Our target is the response regulator MprA from Pirellulaceae, possibly a single domain of it: MTPRLLISDDDQALRQSLAEAMERIGFEVILAADGQEAFEVLAVTPVHLALVDVHMPRLSGLQLIERLRESQLQLPCILMSAALDESIRHEAAAMRVFRIIGKPFRLAEIAKTVQLGLAEHYGWAG

Our starting design is a minibinder of 91 residues: MRRFLVRMKIPKKDNMKFQDLVHKRSSPKLKLNQPNYEKDEDPDISIADVYVKTDDYSLEEIRKVFEEIAEEGNIEIISIEVEELESEENQ

Predicted starting complex, target first:
Amino acid sequence: MTPRLLISDDDQALRQSLAEAMERIGFEVILAADGQEAFEVLAVTPVHLALVDVHMPRLSGLQLIERLRESQLQLPCILMSAALDESIRHEAAAMRVFRIIGKPFRLAEIAKTVQLGLAEHYGWAG
Amino acid sequence: MRRFLVRMKIPKKDNMKFQDLVHKRSSPKLKLNQPNYEKDEDPDISIADVYVKTDDYSLEEIRKVFEEIAEEGNIEIISIEVEELESEENQ
């Protein structure tokens, strides 16, 4: 069973680098360029974990996750943000976000965090 | 549309497969949400909650759908409960 990841970030270069790193590990990757596109993908495509940028057009990462939780969907999500404050951390915790990672980050750190989320949520061992 | 909750205990290792099979079985006449997983006291077992919307399936037919999903995936059903959810609708 191949894990399927959503990567949602409006930075095309970062989105592409993340996709390549995850695919190299053996994951299937589905891309979205903003929060509204991510929401639409999630409505029709089964995804096991989402990497979501906080700051995106149309819907922010926090707004996206809020809508998912309102729809009774507890998809494990990793938030990525260049700017974190206590308000964002509190809101993410209330919505049961799996992890928050500050930008800039190493691709290996993201990969490790994704694998941890899959293991914790699905018992996935690689 | 009538709403139901399916609550299943299954081996945690089967969560990803179960999720994909539930999605595969979902249709306009039987709308199955992606499972939400909660921890059981046994770390190798998960509690999978699936919200269901349908006007075409009875509670017993919904139970059978999930038994078929588990059979297709060779997934042990440790327990299964199906409950119709009450919605206060002013008609």

The site takes in the target's N-terminus (M1 to R4), the stretch from V44 to H48, the region from S71 to L75, R96, and the C-terminal helix and tail (L118 to W124). The binder faces it mainly with its first helix, a loop and its second strand. Every structure and every effect on binding we discuss is computed, not measured. We compare each variant with the parent, meaning the best design so far.

## Variant 1: D40→F

We begin at binder D40, a loop residue with no lasting contact with the target, and put in phenylalanine. Predicted binding is essentially unchanged, so we keep the starting design. F40 finds no steady partner either, which probably explains why such a drastic change in chemistry matters so little.

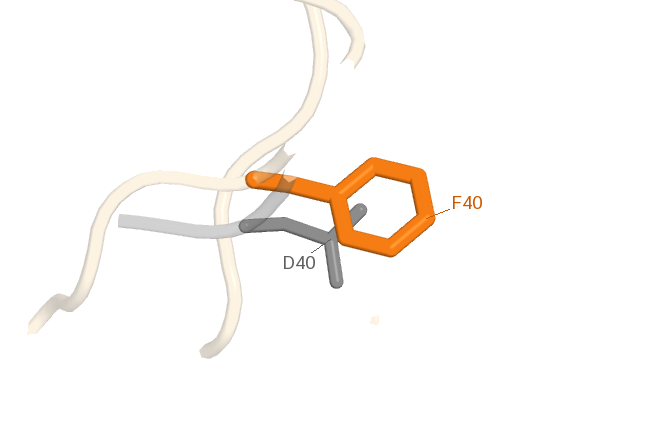
D40→F, with no target residue near enough to draw; in the close-ups, the old side chain is gray, the new one orange and target residues blue. Here and below, any dashes link polar atoms that lie close in one sampled model; the text counts only contacts that most of the models share.

## Variant 2: D20→Q

In the binder's first helix, D20 forms a salt bridge with target R4, hydrogen-bonds to H48 and rests against M1. With glutamine here, the design is predicted to bind far more weakly, and the parent stays. The variant has no reliable bound arrangement, so we cannot describe its contacts. Losing the negative charge opposite R4 is a plausible cause.

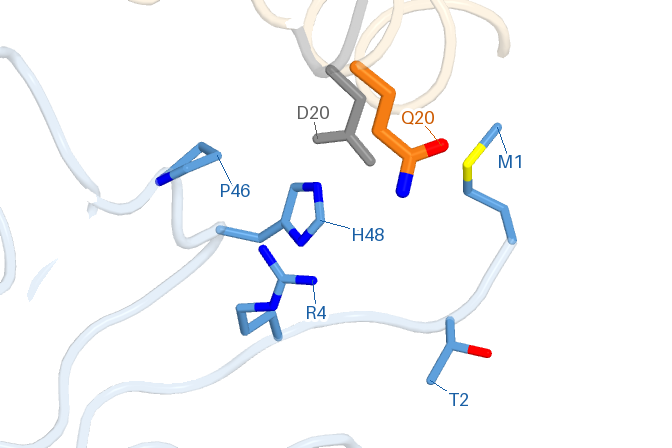
D20→Q, shown with target M1, T2, R4, P46 and H48.

## Variant 3: Q19→I

Next door, binder Q19 hydrogen-bonds to the backbone of target V47 and leans on Y122. The isoleucine variant outperforms by a wide margin in silico and becomes the parent. I19 lies against both H48 and Y122 of the target, while binder Q34 takes over hydrogen bonding to the V47 backbone. The design seems to gain nonpolar packing while still satisfying that backbone.

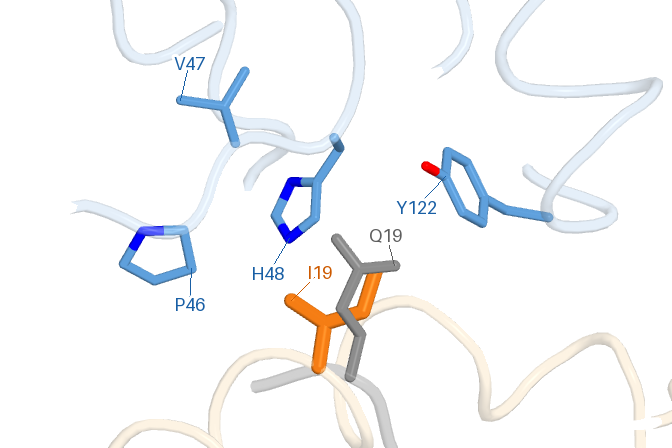
Q19→I, shown with target P46, V47, H48 and Y122.

## Variant 4: N15→A

One helical turn earlier, binder N15 hydrogen-bonds to the backbone of target H121 and touches Y122. Trimmed to alanine, the design is predicted to bind more tightly, and we carry the replacement forward alongside I19. A15 keeps the Y122 contact without the hydrogen bond. A small side chain may fit more easily here, and alanine also suits a helix better than asparagine does.

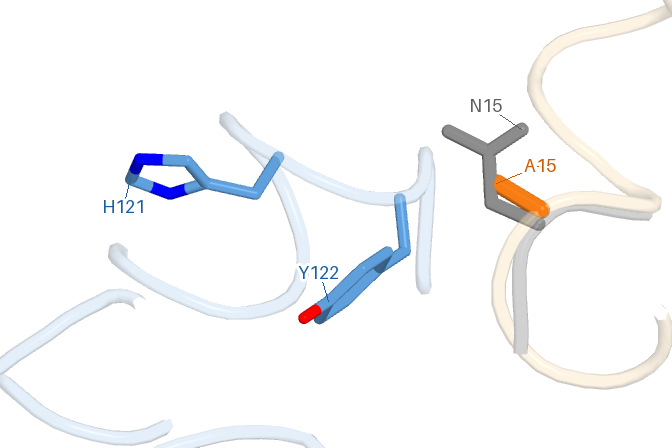
N15→A, shown with target H121 and Y122.

## Variant 5: K31→P

Binder K31 sits in a loop and has no persistent partner on the target. Proline leaves the computed binding about where it was, and we do not adopt it. P31 also stays clear of the target, and the loop apparently tolerates the stiffer backbone without benefiting.

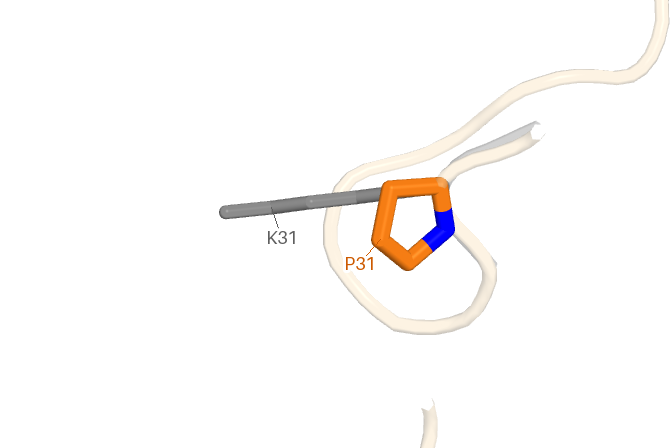
K31→P, with no target residue close enough to show.

## Variant 6: Y51→W

On the binder's third strand, Y51 rests against target Q72. The tryptophan variant performs on a par with the parent in silico, so tyrosine stays. W51 meets the same Q72, suggesting that the larger ring finds nothing more to hold.

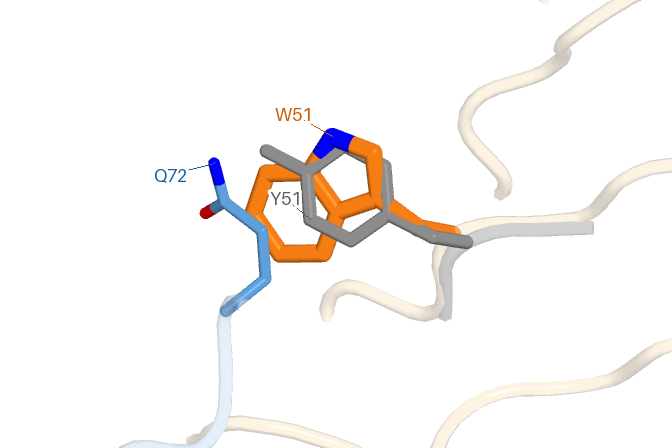
Y51→W, shown with target Q72.

## Variant 7: L32→M

Back in the loop, binder L32 makes no regular contact with the target. Methionine makes no real difference to predicted binding, and the parent stands. M32 is no more engaged than leucine, as we might expect for a conservative swap outside the interface.

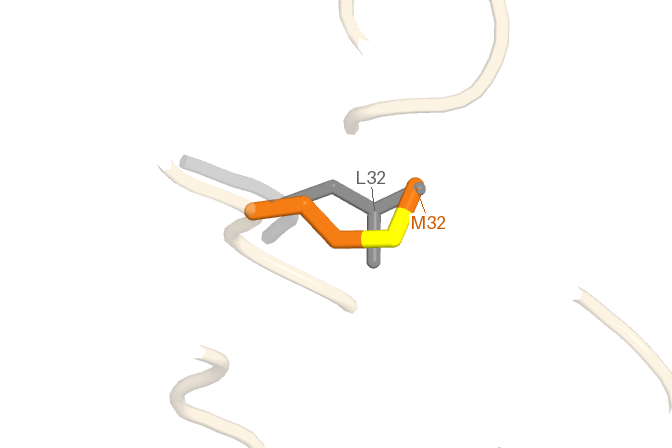
L32→M, with no target residue within drawing range.

## Variant 8: H23→I

Further along the first helix, binder H23 lies against target P46. With isoleucine, the design underperforms in silico, so we retain histidine. I23 still touches P46, and the contacts alone do not explain the loss. Perhaps a flat ring suits the proline better than a branched chain does.

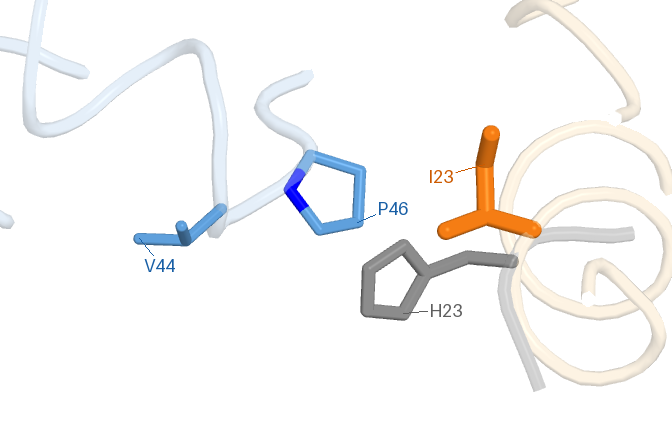
H23→I, shown with target V44 and P46.

## Variant 9: I19→L

Binder I19, which contacts target H48 and Y122, now gives way to its isomer leucine. This variant is predicted to bind more weakly and is set aside. L19 keeps H48 but loses Y122. Since the two side chains are equally large and similarly hydrophobic, the position of the branch probably decides whether both rings are reached.

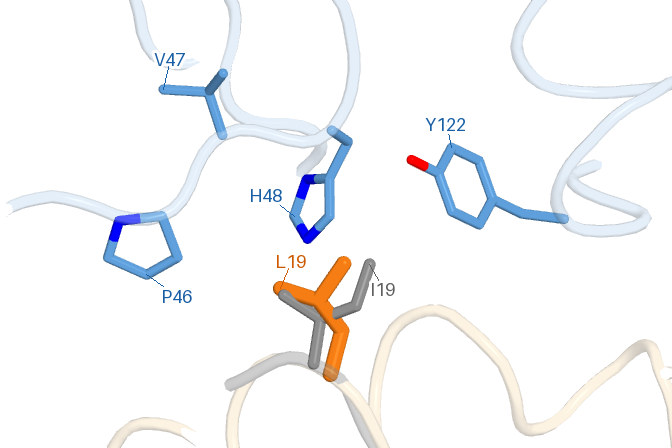
I19→L, shown with target P46, V47, H48 and Y122.

## Variant 10: M16→W

Binder M16 nestles among target M1, P3, H48, Y122 and W124, where the two ends of the target chain meet. Tryptophan underperforms in silico, and methionine remains. W16 touches M1, T2, P3, Y122 and W124, and its backbone hydrogen-bonds to H48. Elsewhere, however, binder D20 loses its hydrogen bond to H48, and binder K39 its salt bridge with target E120. The bulky ring may shift the binder enough to disturb them.

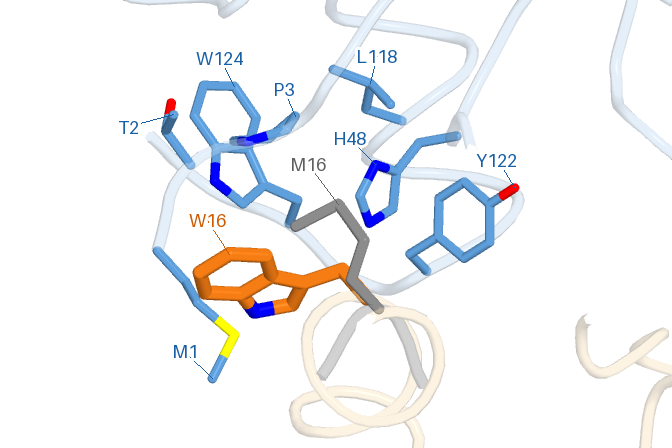
M16→W, shown with target M1, T2, P3, H48, L118, Y122 and W124.

## Variant 11: N36→K

On the binder's second strand, N36 hydrogen-bonds to the backbone of target Q72 and Q74 and lies against L73 and Q74. Given lysine instead, the design is predicted to bind much more weakly, so we keep asparagine. K36 retains only the packing with Q74 and brings a positive charge close to target R96. Lost hydrogen bonds and charge repulsion probably both contribute.

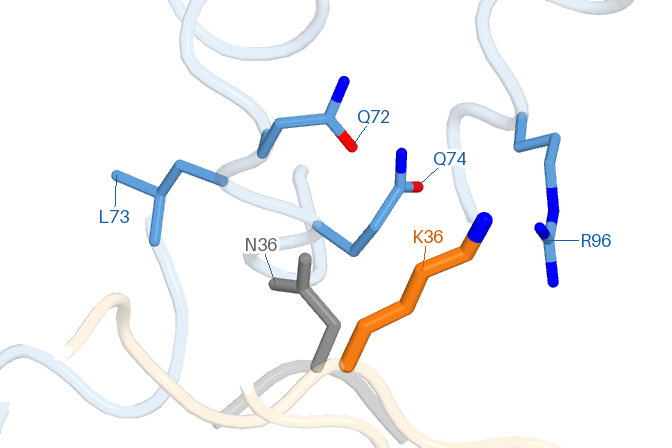
N36→K, shown with target Q72, L73, Q74 and R96.

## Variant 12: D20→S

We return to binder D20, the partner of target M1, R4 and H48, this time with serine. The variant underperforms heavily in silico and is dropped. S20 only grazes M1, the links to R4 and H48 vanish, and binder I19 loses touch with H48 too. Neither a longer nor a shorter neutral residue stands in for aspartate, which points to the importance of its carboxylate.

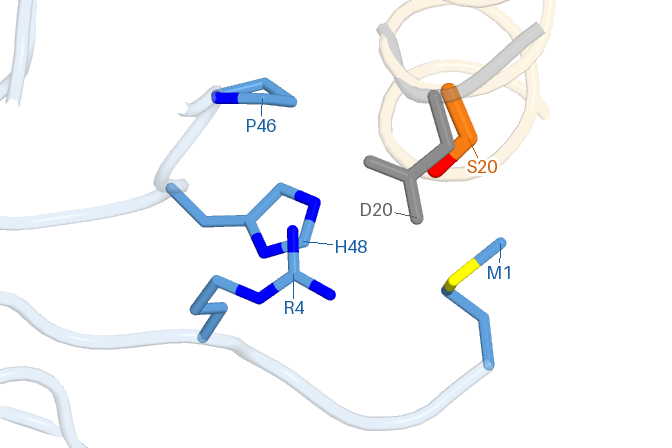
D20→S, shown with target M1, R4, P46 and H48.

## Variant 13: A15→S

Binder A15 sits against target Y122, and serine adds a hydroxyl to it. In silico the variant is level with the parent, so alanine stays. S15 brushes only lightly against target H121 and Y122. With alanine and serine alike, and asparagine behind alanine, small size looks more important here than hydrogen bonding.

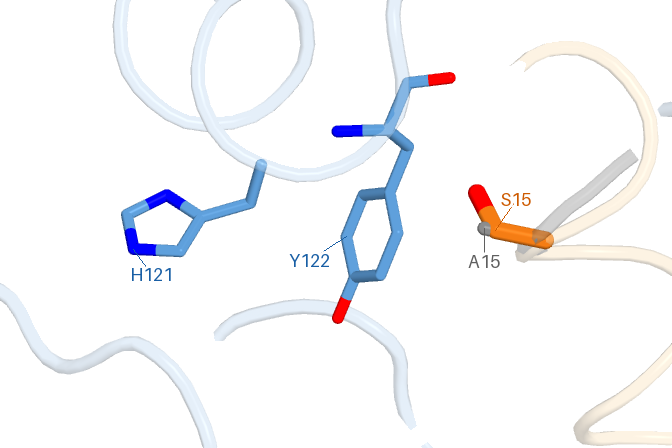
A15→S, shown with target H121 and Y122.

## Variant 14: Q34→N

In the parent, binder Q34 hydrogen-bonds to the backbone of target V47 and touches L73. Shortened to asparagine, the design is predicted to bind more weakly, and we leave the parent as it is. N34 keeps L73 but loses the hydrogen bond, presumably for lack of reach. Binder H23 gains packing and a hydrogen bond at target V44, involving that residue's backbone, but this does not appear to compensate.

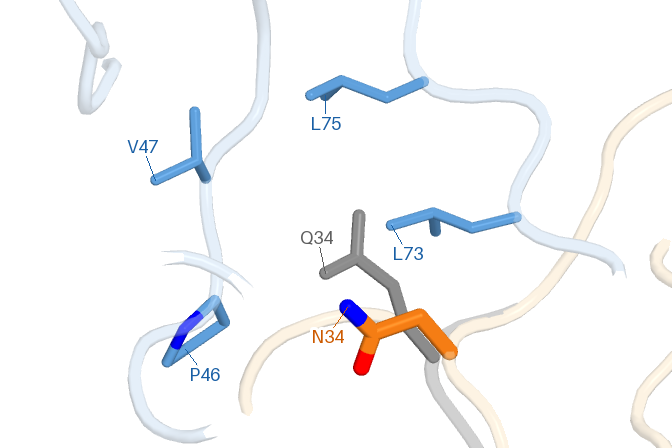
Q34→N, shown with target P46, V47, L73 and L75.

## Variant 15: M16→F

Now phenylalanine replaces binder M16 amid target M1, P3, H48, Y122 and W124. It underperforms badly in silico, so methionine stays. F16 adds target T2 but loses W124, and binder N33 gains a hydrogen bond to the backbone of target S71. As with tryptophan, the bond between binder D20 and target H48 disappears. Rigid rings seem to fit this pocket less well than flexible methionine, and size alone is not the explanation, since the smaller ring fares worse.

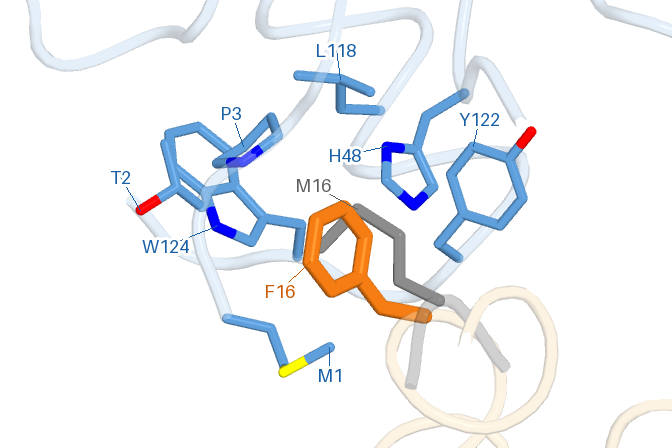
M16→F, shown with target M1, T2, P3, H48, L118, Y122 and W124.

## Variant 16: I19→H

Here histidine takes the place of binder I19, against target H48 and Y122. The variant is predicted to bind far more weakly, and we keep isoleucine. H19 touches H48 and hydrogen-bonds to the target V47 backbone, but it loses Y122, and binder Q34 gives up its own bond to V47. Binder N33 picks up contacts with target S71 and L73. Of the residues tried at 19, only isoleucine meets both rings, which may be its advantage.

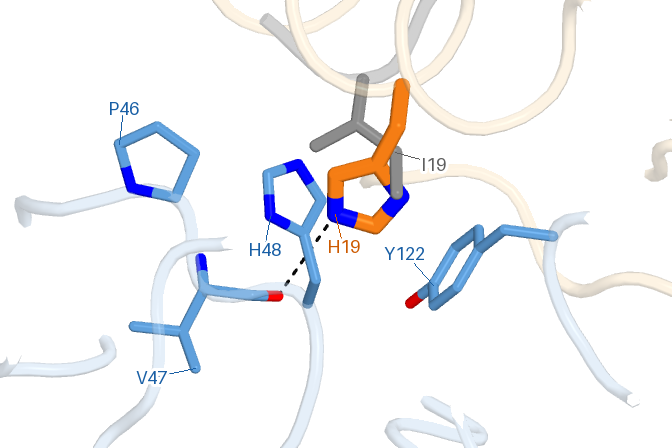
I19→H, shown with target P46, V47, H48 and Y122.

## What this target wants

The best design overall is variant 4, carrying N15→A/Q19→I: MRRFLVRMKIPKKDAMKFIDLVHKRSSPKLKLNQPNYEKDEDPDISIADVYVKTDDYSLEEIRKVFEEIAEEGNIEIISIEVEELESEENQ

It is predicted to bind far more tightly than the starting design, and its interface is modelled with confidence.

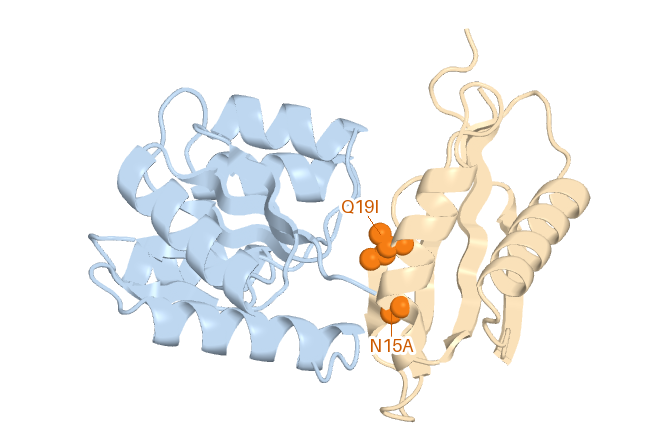
The whole final complex, with the target pale blue, the binder pale orange and the side chains that differ from the start as orange spheres.

On the binder's first helix, the predictions favor a small residue at 15 beside target Y122, flexible methionine at 16 in the pocket between the target's termini, and isoleucine at 19 against H48 and Y122. They favor aspartate at 20 for target R4 and H48, and histidine over isoleucine at 23, opposite P46.

Beyond the helix, they favor amides that reach the target's backbone: glutamine at 34 for V47, and asparagine at 36 for Q72 and Q74. The modelled interface also pairs binder E38 with target R96, and binder K12 and K39 with target E120, though none of these positions is varied. The replacements tried at binder 31, 32, 40 and 51 make little difference.

What the predictions disfavor is an aromatic ring at binder 16, leucine or a polar residue at 19, loss of the charge at 20, a shorter amide at 34, and lysine at 36, close to the target's R96.